The target is human StAR-related lipid transfer protein 4, a sterol carrier. The site combines a largely hydrophobic loop, the face of a nearby helix and a second loop with exposed backbone groups. The binder is a helical miniprotein of 91 residues.

Target sequence: MEGLSDVASFATKLKNTLIQYHSIEEDKWRVAKKTKDVTVWRKPSEEFNGYLYKAQGVIDDLVYSIIDHIRPGPCRLDWDSLMTSLDILENFEENCCVMRYTTAGQLWNIISPREFVDFSYTVGYKEGLLSCGISLDWDEKRPEFVRGYNHPCGWFCVPLKDNPNQSLLTGYIQTDLRGMIPQSAVDTAMASTLTNFYGDLRKAL

Starting binder sequence: SSALSHEESEEAFLQIFVQVLQELRREGIIGEVTPEEIEAFRRHGNQPKEIQRLTAELFTPEQLEIIRERMLSRFADYVERAEAEERRRQR

In silico complex, binder last:
Amino acid sequence: MEGLSDVASFATKLKNTLIQYHSIEEDKWRVAKKTKDVTVWRKPSEEFNGYLYKAQGVIDDLVYSIIDHIRPGPCRLDWDSLMTSLDILENFEENCCVMRYTTAGQLWNIISPREFVDFSYTVGYKEGLLSCGISLDWDEKRPEFVRGYNHPCGWFCVPLKDNPNQSLLTGYIQTDLRGMIPQSAVDTAMASTLTNFYGDLRKAL
Amino acid sequence: SSALSHEESEEAFLQIFVQVLQELRREGIIGEVTPEEIEAFRRHGNQPKEIQRLTAELFTPEQLEIIRERMLSRFADYVERAEAEERRRQR
């Protein structure tokens, strides 16, 4: 990121990409997991050899409260059962930052701990908010982690018209975990991560 | 990948983990893992931070890497068996 106008242009492109995902027709998605509280779908990614996952569920809270828990910040580590550390490497105006975070091992250690360096942008969307992100090519790597890569991803949160104290939370996640992990392990890990995310978030709110 | 349901895959990873711990204990690569510790892994389910905390109490980073490598091998065997059984049912 070179200057404020460069950051704003980058953030707008990221936002528009997420809006495009949010417009993908329902018949393009295949259900990966469904619980009483969350549905997870997937479709082939256009960004890498892997899948774009969509998750959706209702949260009994207001948009601002929900997104404030999701966006980069110190409270994320208090509730997220996967994220083990988070450092803000740079702050920009207009709700943009660069963060470095790590994740615990997954599926009883079959996936080793990962680290990510992401650009993050939080912005208005209709009557709600969008918090979106994308990994950056960052040269500093730590040997105890495998460096993963998040392709354009994010969380849309809008109020329910029928129940103003409830919000619909929709996520789009496409993570290249790197390393030679069988696809069925990746699928299992992604579906579990998204299901846990909603459960963890509900407990924190 | 598509041959296994999500629930079958999660249970398979847990069972493979327990199998691998037993194998490596018999080989002398890791120490004793008590029945209570095994039950803790089962009880927590797929909760990454909690499983990582429990494994960090029991195993060194070097042992965890050996566990991971063995699990990948045993998972490949498991997938081969599940696919072979599916072909047999379709005959």

All structures and binding effects here are computed rather than measured, so they may be mistaken. Each design is compared with the baseline, the best binder so far, beginning with the starting sequence.

## Lys49 and Ile67

Problem: Is binding lost with Lys49 to Asn and Ile67 to Asn in the binder?

Solution: Yes, predicted binding declines sharply. Lys49, in helix 3, hydrogen-bonds to the backbone of target Leu77, Asp80 and Met83, while its own backbone bonds to target Ser81. Asn only rests against Ser81. Binder position 67 makes little contact either way, so position 49 is the likelier cause, though it is not isolated. The baseline stays.

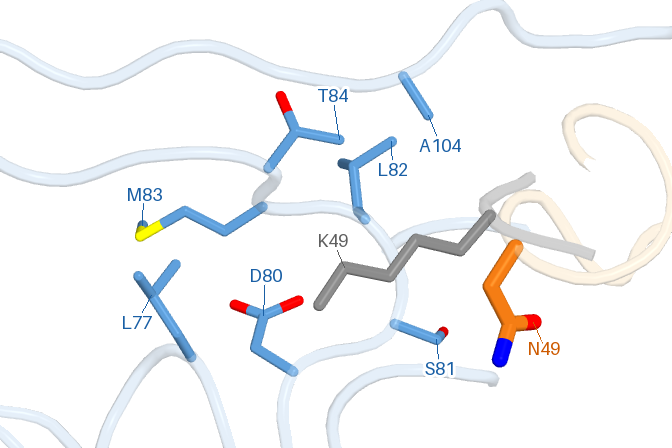
Lys49 (old side chain, gray) to Asn (new, orange), with target Leu77, Asp80, Ser81 and Met83 in blue. Only one of the repeated predictions is pictured each time, with dashes for its possible hydrogen bonds; the text follows the consensus of the predictions, so the two can differ.

## Asn46

Problem: What's the binding verdict on Asn46 to Ile?

Solution: Unfavorable: weaker predicted binding. This binder loop residue trades packing on target Trp108 and a hydrogen bond to Ser192 for packing on Leu107 and Ser192. Nearby, binder Lys49 loses much of its packing, so a branched hydrophobic side chain may unsettle its neighbors. Asn46 stays.

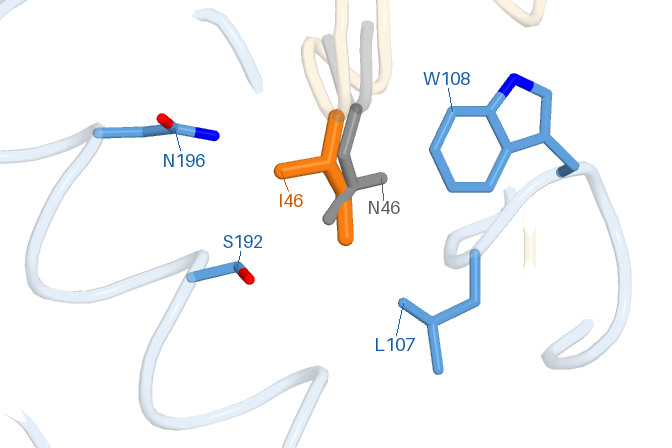
Asn46 to Ile, with target Leu107, Trp108, Ser192 and Asn196.

## His6

Problem: What happens to binding if we go with His6 to Glu?

Solution: Nothing really; the prediction is roughly unchanged. His6, in helix 1, hydrogen-bonds to target Lys33 and lies against the target helix. Glu gives up some packing but forms a salt bridge with Lys33 and a hydrogen bond to target Ser192, apparently an even trade. The baseline keeps His6.

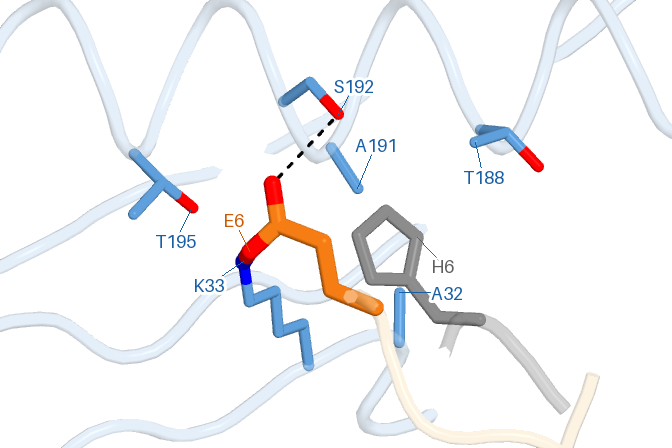
His6 to Glu, with target Lys33, Thr188 and Ser192.

## Arg68

Problem: Would Arg68 to Ser hurt how this binder sticks to the target?

Solution: Yes, it's predicted to hurt. From helix 4, Arg68 stretches along target Asn109, Ile110 and Ser112. Ser still hydrogen-bonds to Asn109 but reaches neither of the others, and binder Leu72 also leaves Ile110. The long side chain probably matters for covering this loop. Arg68 stays.

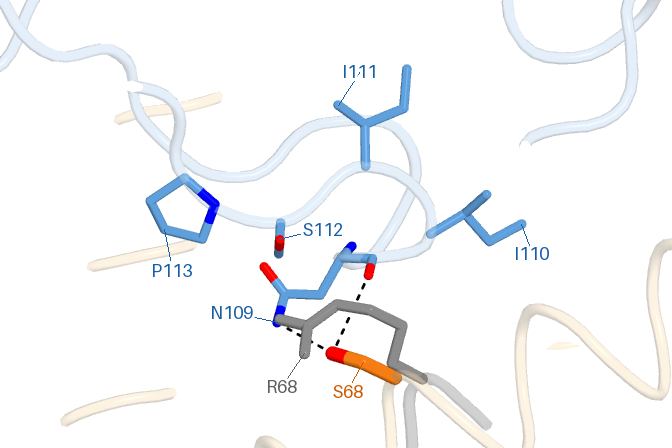
Arg68 to Ser, with target Asn109, Ile110 and Ser112.

## Glu10 and Gln52

Problem: Is binding lost with Glu10 to Ser and Gln52 to Val?

Solution: No, it's predicted to be preserved. Ser10 drops the hydrogen bond to target Ser192. Val52 drops one to the backbone of target Gly105, but keeps contact with Ala104 and adds Asn109. New hydrogen bonds from binder Ser1 and His6 may compensate. Neither substitution is adopted.

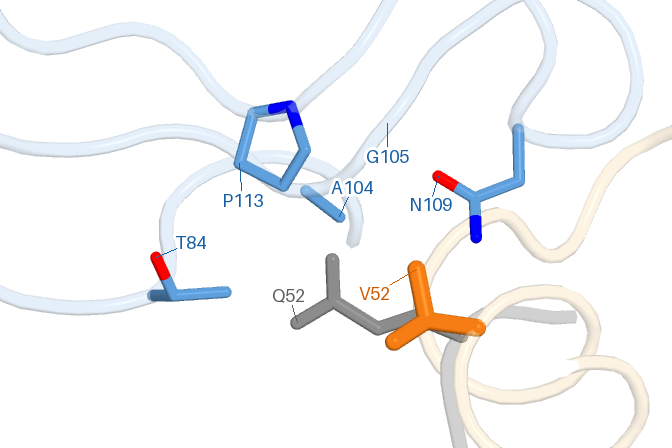
Gln52 to Val, with target Ala104, Gly105 and Asn109.

## Ser9 and Lys49

Problem: What's the binding verdict on Ser9 to His and Lys49 to Glu?

Solution: Unfavorable: much weaker predicted binding. The binder cannot be placed reliably, so its new contacts are unknown. A negative charge would plausibly suit the backbone carbonyls around target Asp80 poorly, but His, replacing a serine beside target Thr188, could also contribute. The baseline stays.

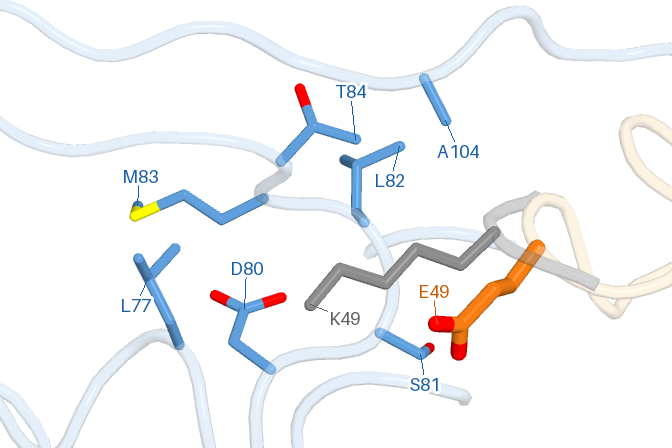
Lys49 to Glu, with target Leu77, Asp80 and Met83.

## Glu10 and Pro48

Problem: What happens to binding with Glu10 to Met and Pro48 to Leu?

Solution: Modelled binding gets weaker. Met10 exchanges the hydrogen bond to target Ser192 for packing on Leu107, Trp108 and Thr188. Leu48 touches target Leu82 as Pro did, but binder Asn46 and Lys49 lose their backbone bonds to target Asn196 and Ser81. Proline's rigidity may help position this stretch. Neither change is kept.

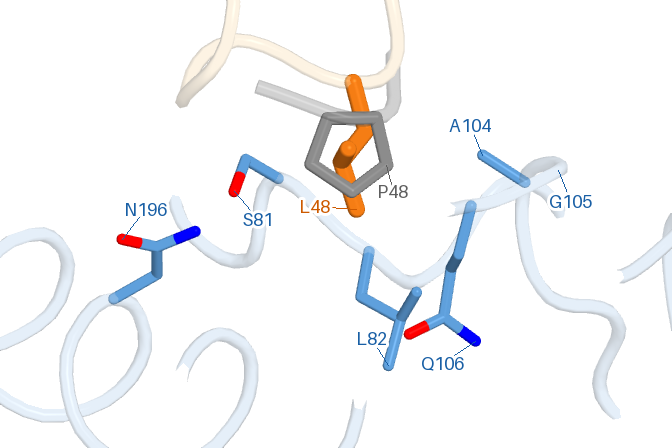
Pro48 to Leu, with target Ser81, Leu82 and Asn196.

## Leu64 and Arg68

Problem: Would Leu64 to Asn and Arg68 to Gln hurt binding?

Solution: Yes, they're expected to. Asn64 loses the backbone hydrogen bond to target Asn109. Gln68 bonds to the backbone of target Asn109 and Ile110 but lacks arginine's packing. As with Ser68, hydrogen bonds seem not to replace that coverage, although position 64 may share the blame. The baseline holds.

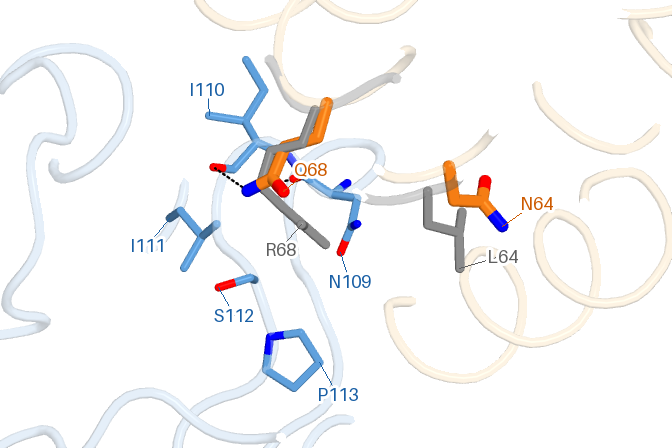
Arg68 to Gln and Leu64 to Asn, with target Asn109, Ile110 and Ser112.

## His6 again

Problem: Is binding lost with His6 to Leu?

Solution: No, computed binding is preserved. Leu cannot make histidine's hydrogen bond to target Lys33, yet it still sits against Lys33, Thr188 and Ala191. Together with Glu6, this suggests that medium-sized side chains of quite different polarity fit here. His6 stays.

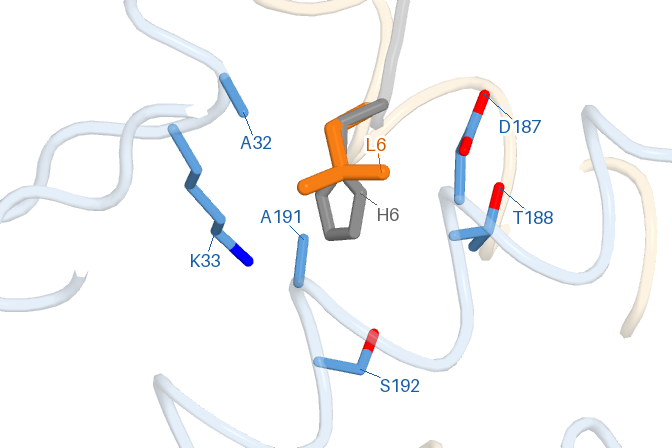
His6 to Leu, with target Lys33, Thr188 and Ala191.

## Ser9 and Lys49 again

Problem: What's the binding verdict on Ser9 to Asn and Lys49 to Val?

Solution: Indifferent: no real change is predicted. Asn9 touches target Thr188 as Ser did. Val49 loses lysine's side-chain hydrogen bonds but keeps the backbone bond to target Ser81 and packing on Leu82, both missing with Asn49. Lysine is therefore replaceable here, and the seating of the backbone may matter more. The baseline is unchanged.

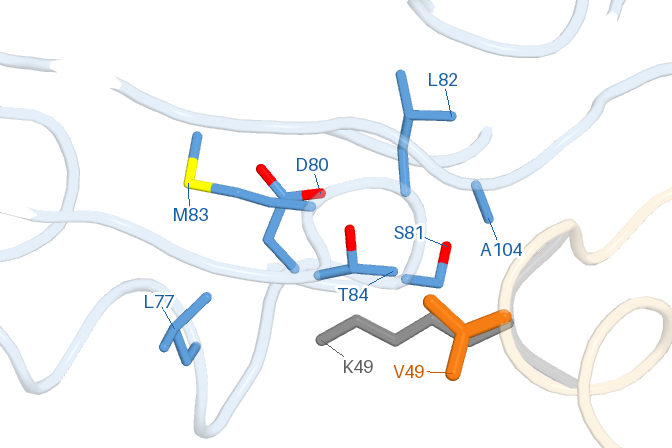
Lys49 to Val, with target Ser81 and Leu82.

## Phe17 and Asn46

Problem: What happens if we go with Phe17 to Trp and Asn46 to Ser?

Solution: Predicted binding gets far weaker. Trp17 still meets target Trp108, while Ser46 retains only its backbone bond to target Asn196. Binder Arg68 and Phe75 lose contact with target Ser112 and Pro182, respectively. The larger ring may shift the fit, but the two effects cannot be separated. Both substitutions are dropped.

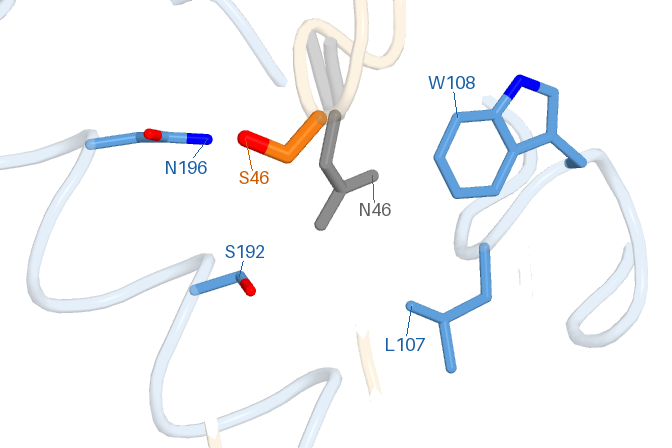
Asn46 to Ser, with target Trp108, Ser192 and Asn196.

## Leu14, Asn46 and Ala76

Problem: Would Leu14 to Phe, Asn46 to Asp and Ala76 to Asp hurt binding?

Solution: No, they're predicted to help slightly. Phe14 puts an aromatic ring against target Trp108, and binder Phe41 gains a backbone hydrogen bond to that residue. Asp76 only grazes target Pro182. Asp46, like Ser46, keeps just the bond to target Asn196, so asparagine's other contacts appear dispensable. No single substitution can be credited, and all three enter the baseline.

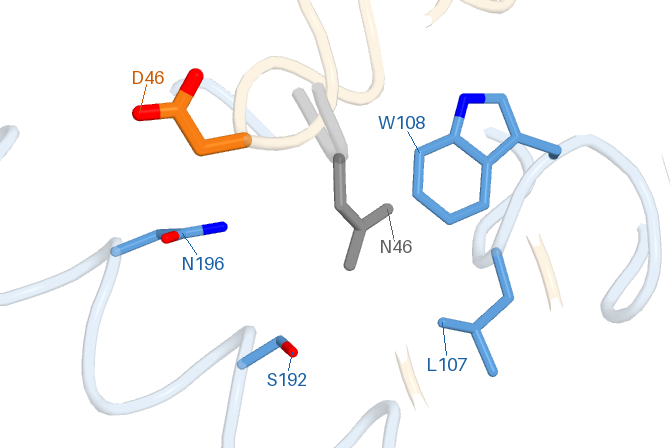
Asn46 to Asp, with target Trp108, Ser192 and Asn196.

## His6, Gly45 and Leu64

Problem: Is binding lost with His6 to Tyr, Gly45 to Leu and Leu64 to Gln?

Solution: Yes, modelled binding declines. Tyr6 and Gln64 make no lasting target contact, and Leu45 only brushes the surface. The binder shifts, taking its Phe13 and Phe14 off target Trp108 and bringing its Glu8 near the like-charged target Asp187. Any of the substitutions could drive this, and none is kept.

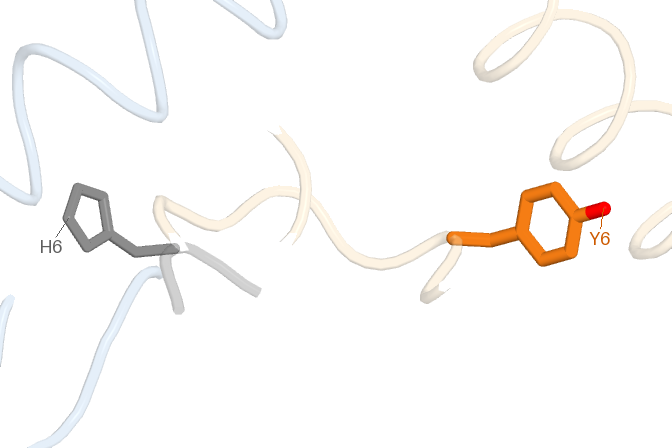
His6 to Tyr, with the old binder laid onto the new pose and no target residue close enough to draw.

## Gln47

Problem: What's the binding verdict on Gln47 to Thr?

Solution: Indifferent: predicted binding is about the same. This loop residue goes from skimming target Ser81 to resting against it. Meanwhile, binder Phe13 loses its packing and Phe41 its hydrogen bond with target Trp108, perhaps cancelling any gain. Gln47 stays.

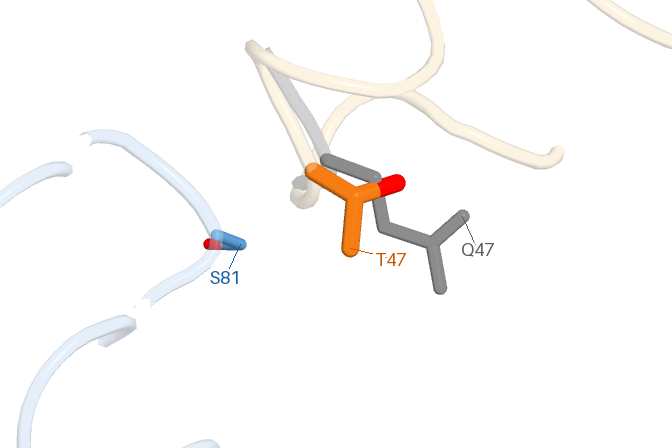
Gln47 to Thr, with target Ser81.

## Ser9 and Phe13

Problem: What happens to binding with Ser9 to Arg and Phe13 to Val?

Solution: It's predicted to improve. Arg9 adds a hydrogen bond to target Thr188. Val13 gives up target Ala185 and Thr188 but holds Leu107, Trp108 and Ile110. Binder Phe75 now reaches target Ile110 and Ala185, and binder Val79 reaches target Ser184. The smaller valine may let helix 4 settle closer, though neither substitution is tested alone. Both join the baseline.

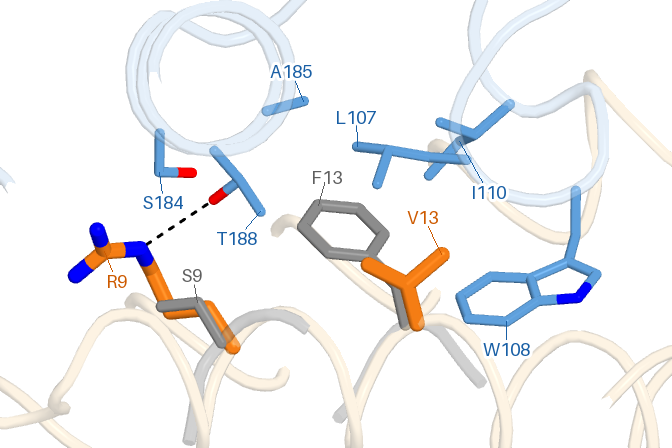
Phe13 to Val and Ser9 to Arg, with target Leu107, Trp108, Ile110 and Thr188.

## Phe41

Problem: Would Phe41 to His hurt how the binder sticks?

Solution: No, no real effect is expected. In helix 2, either ring lies against target Trp108. The hydrogen bond to that residue comes from the binder's backbone, which probably explains why it survives the exchange. The baseline keeps Phe41.

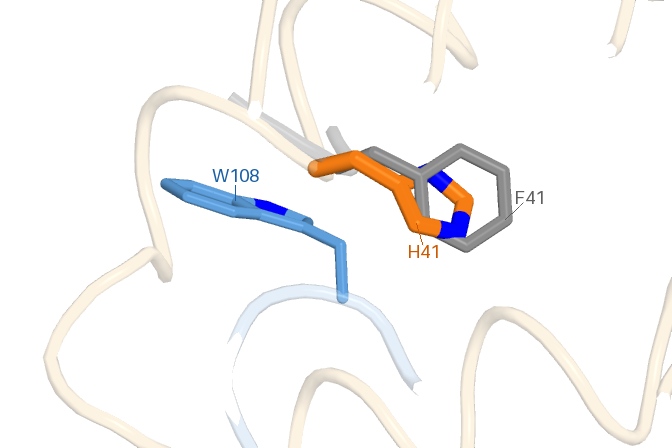
Phe41 to His, with target Trp108.

## Met71

Problem: Is binding lost with Met71 to Thr?

Solution: No, the prediction shows a gain. Met71, in helix 4, touches target Trp108 and Ile110, whereas Thr touches only Ile110. Binder Thr55 and Asp76 gain hydrogen bonds to target Asn109 and Ser184, respectively, and binder Arg68 regains packing on Asn109. Although binder Val13 and Phe75 leave Ile110, the shorter side chain may let the target loop seat better. Thr71 is carried forward.

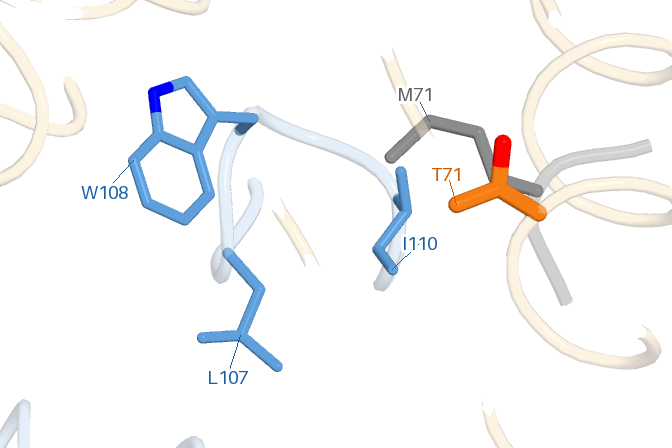
Met71 to Thr, with target Leu107, Trp108 and Ile110.

## What this target wants

The best design overall combines Ser9 to Arg, Phe13 to Val, Leu14 to Phe, Asn46 to Asp, Met71 to Thr and Ala76 to Asp. It is predicted to bind far better than the start, with a confidently modelled interface.

Final binder sequence: SSALSHEEREEAVFQIFVQVLQELRREGIIGEVTPEEIEAFRRHGDQPKEIQRLTAELFTPEQLEIIRERTLSRFDDYVERAEAEERRRQR

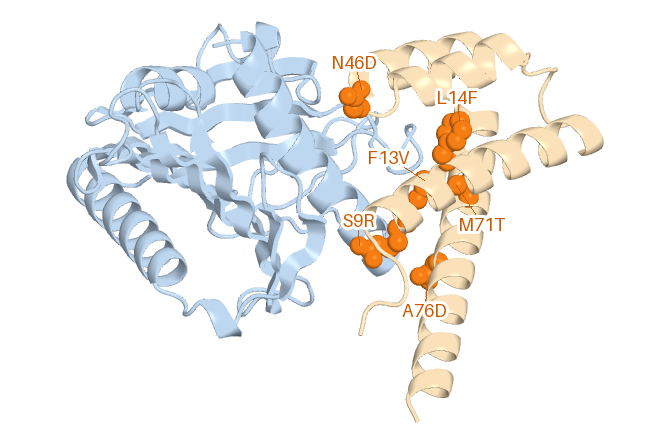
The final complex, with the target pale blue, the binder pale orange and side chains that differ from the start as orange spheres.

The predictions favor a hydrophobic cradle for target Trp108, built from binder Val13, Phe14, Phe17, Phe41 and Ile51. In helix 4, they favor a long Arg68 along the target loop and a compact Thr71. Hydrophobic binder Leu72, Phe75 and Val79 cover the target from Ile181 to Ala185. Polar binder residues complete the interface: His6, Arg9, Glu10 and Asp76 bond to the target helix, and Gln52 and Thr55 to the loop around Trp108.

Binder position 49 appears to need a residue that preserves the backbone bond to target Ser81, as Lys and Val do. Position 6 accepts His, Glu or Leu, and position 41 accepts Phe or His.

The predictions argue against shortening Arg68 or placing Ile at position 46. Asn or Glu at 49, Trp at 17, Tyr at 6, Leu at 48 and polar replacements for Leu64 also look risky, though each appears only alongside other substitutions. Overall, the predictions favor side chains that let their neighbors seat well, even when that means less bulk.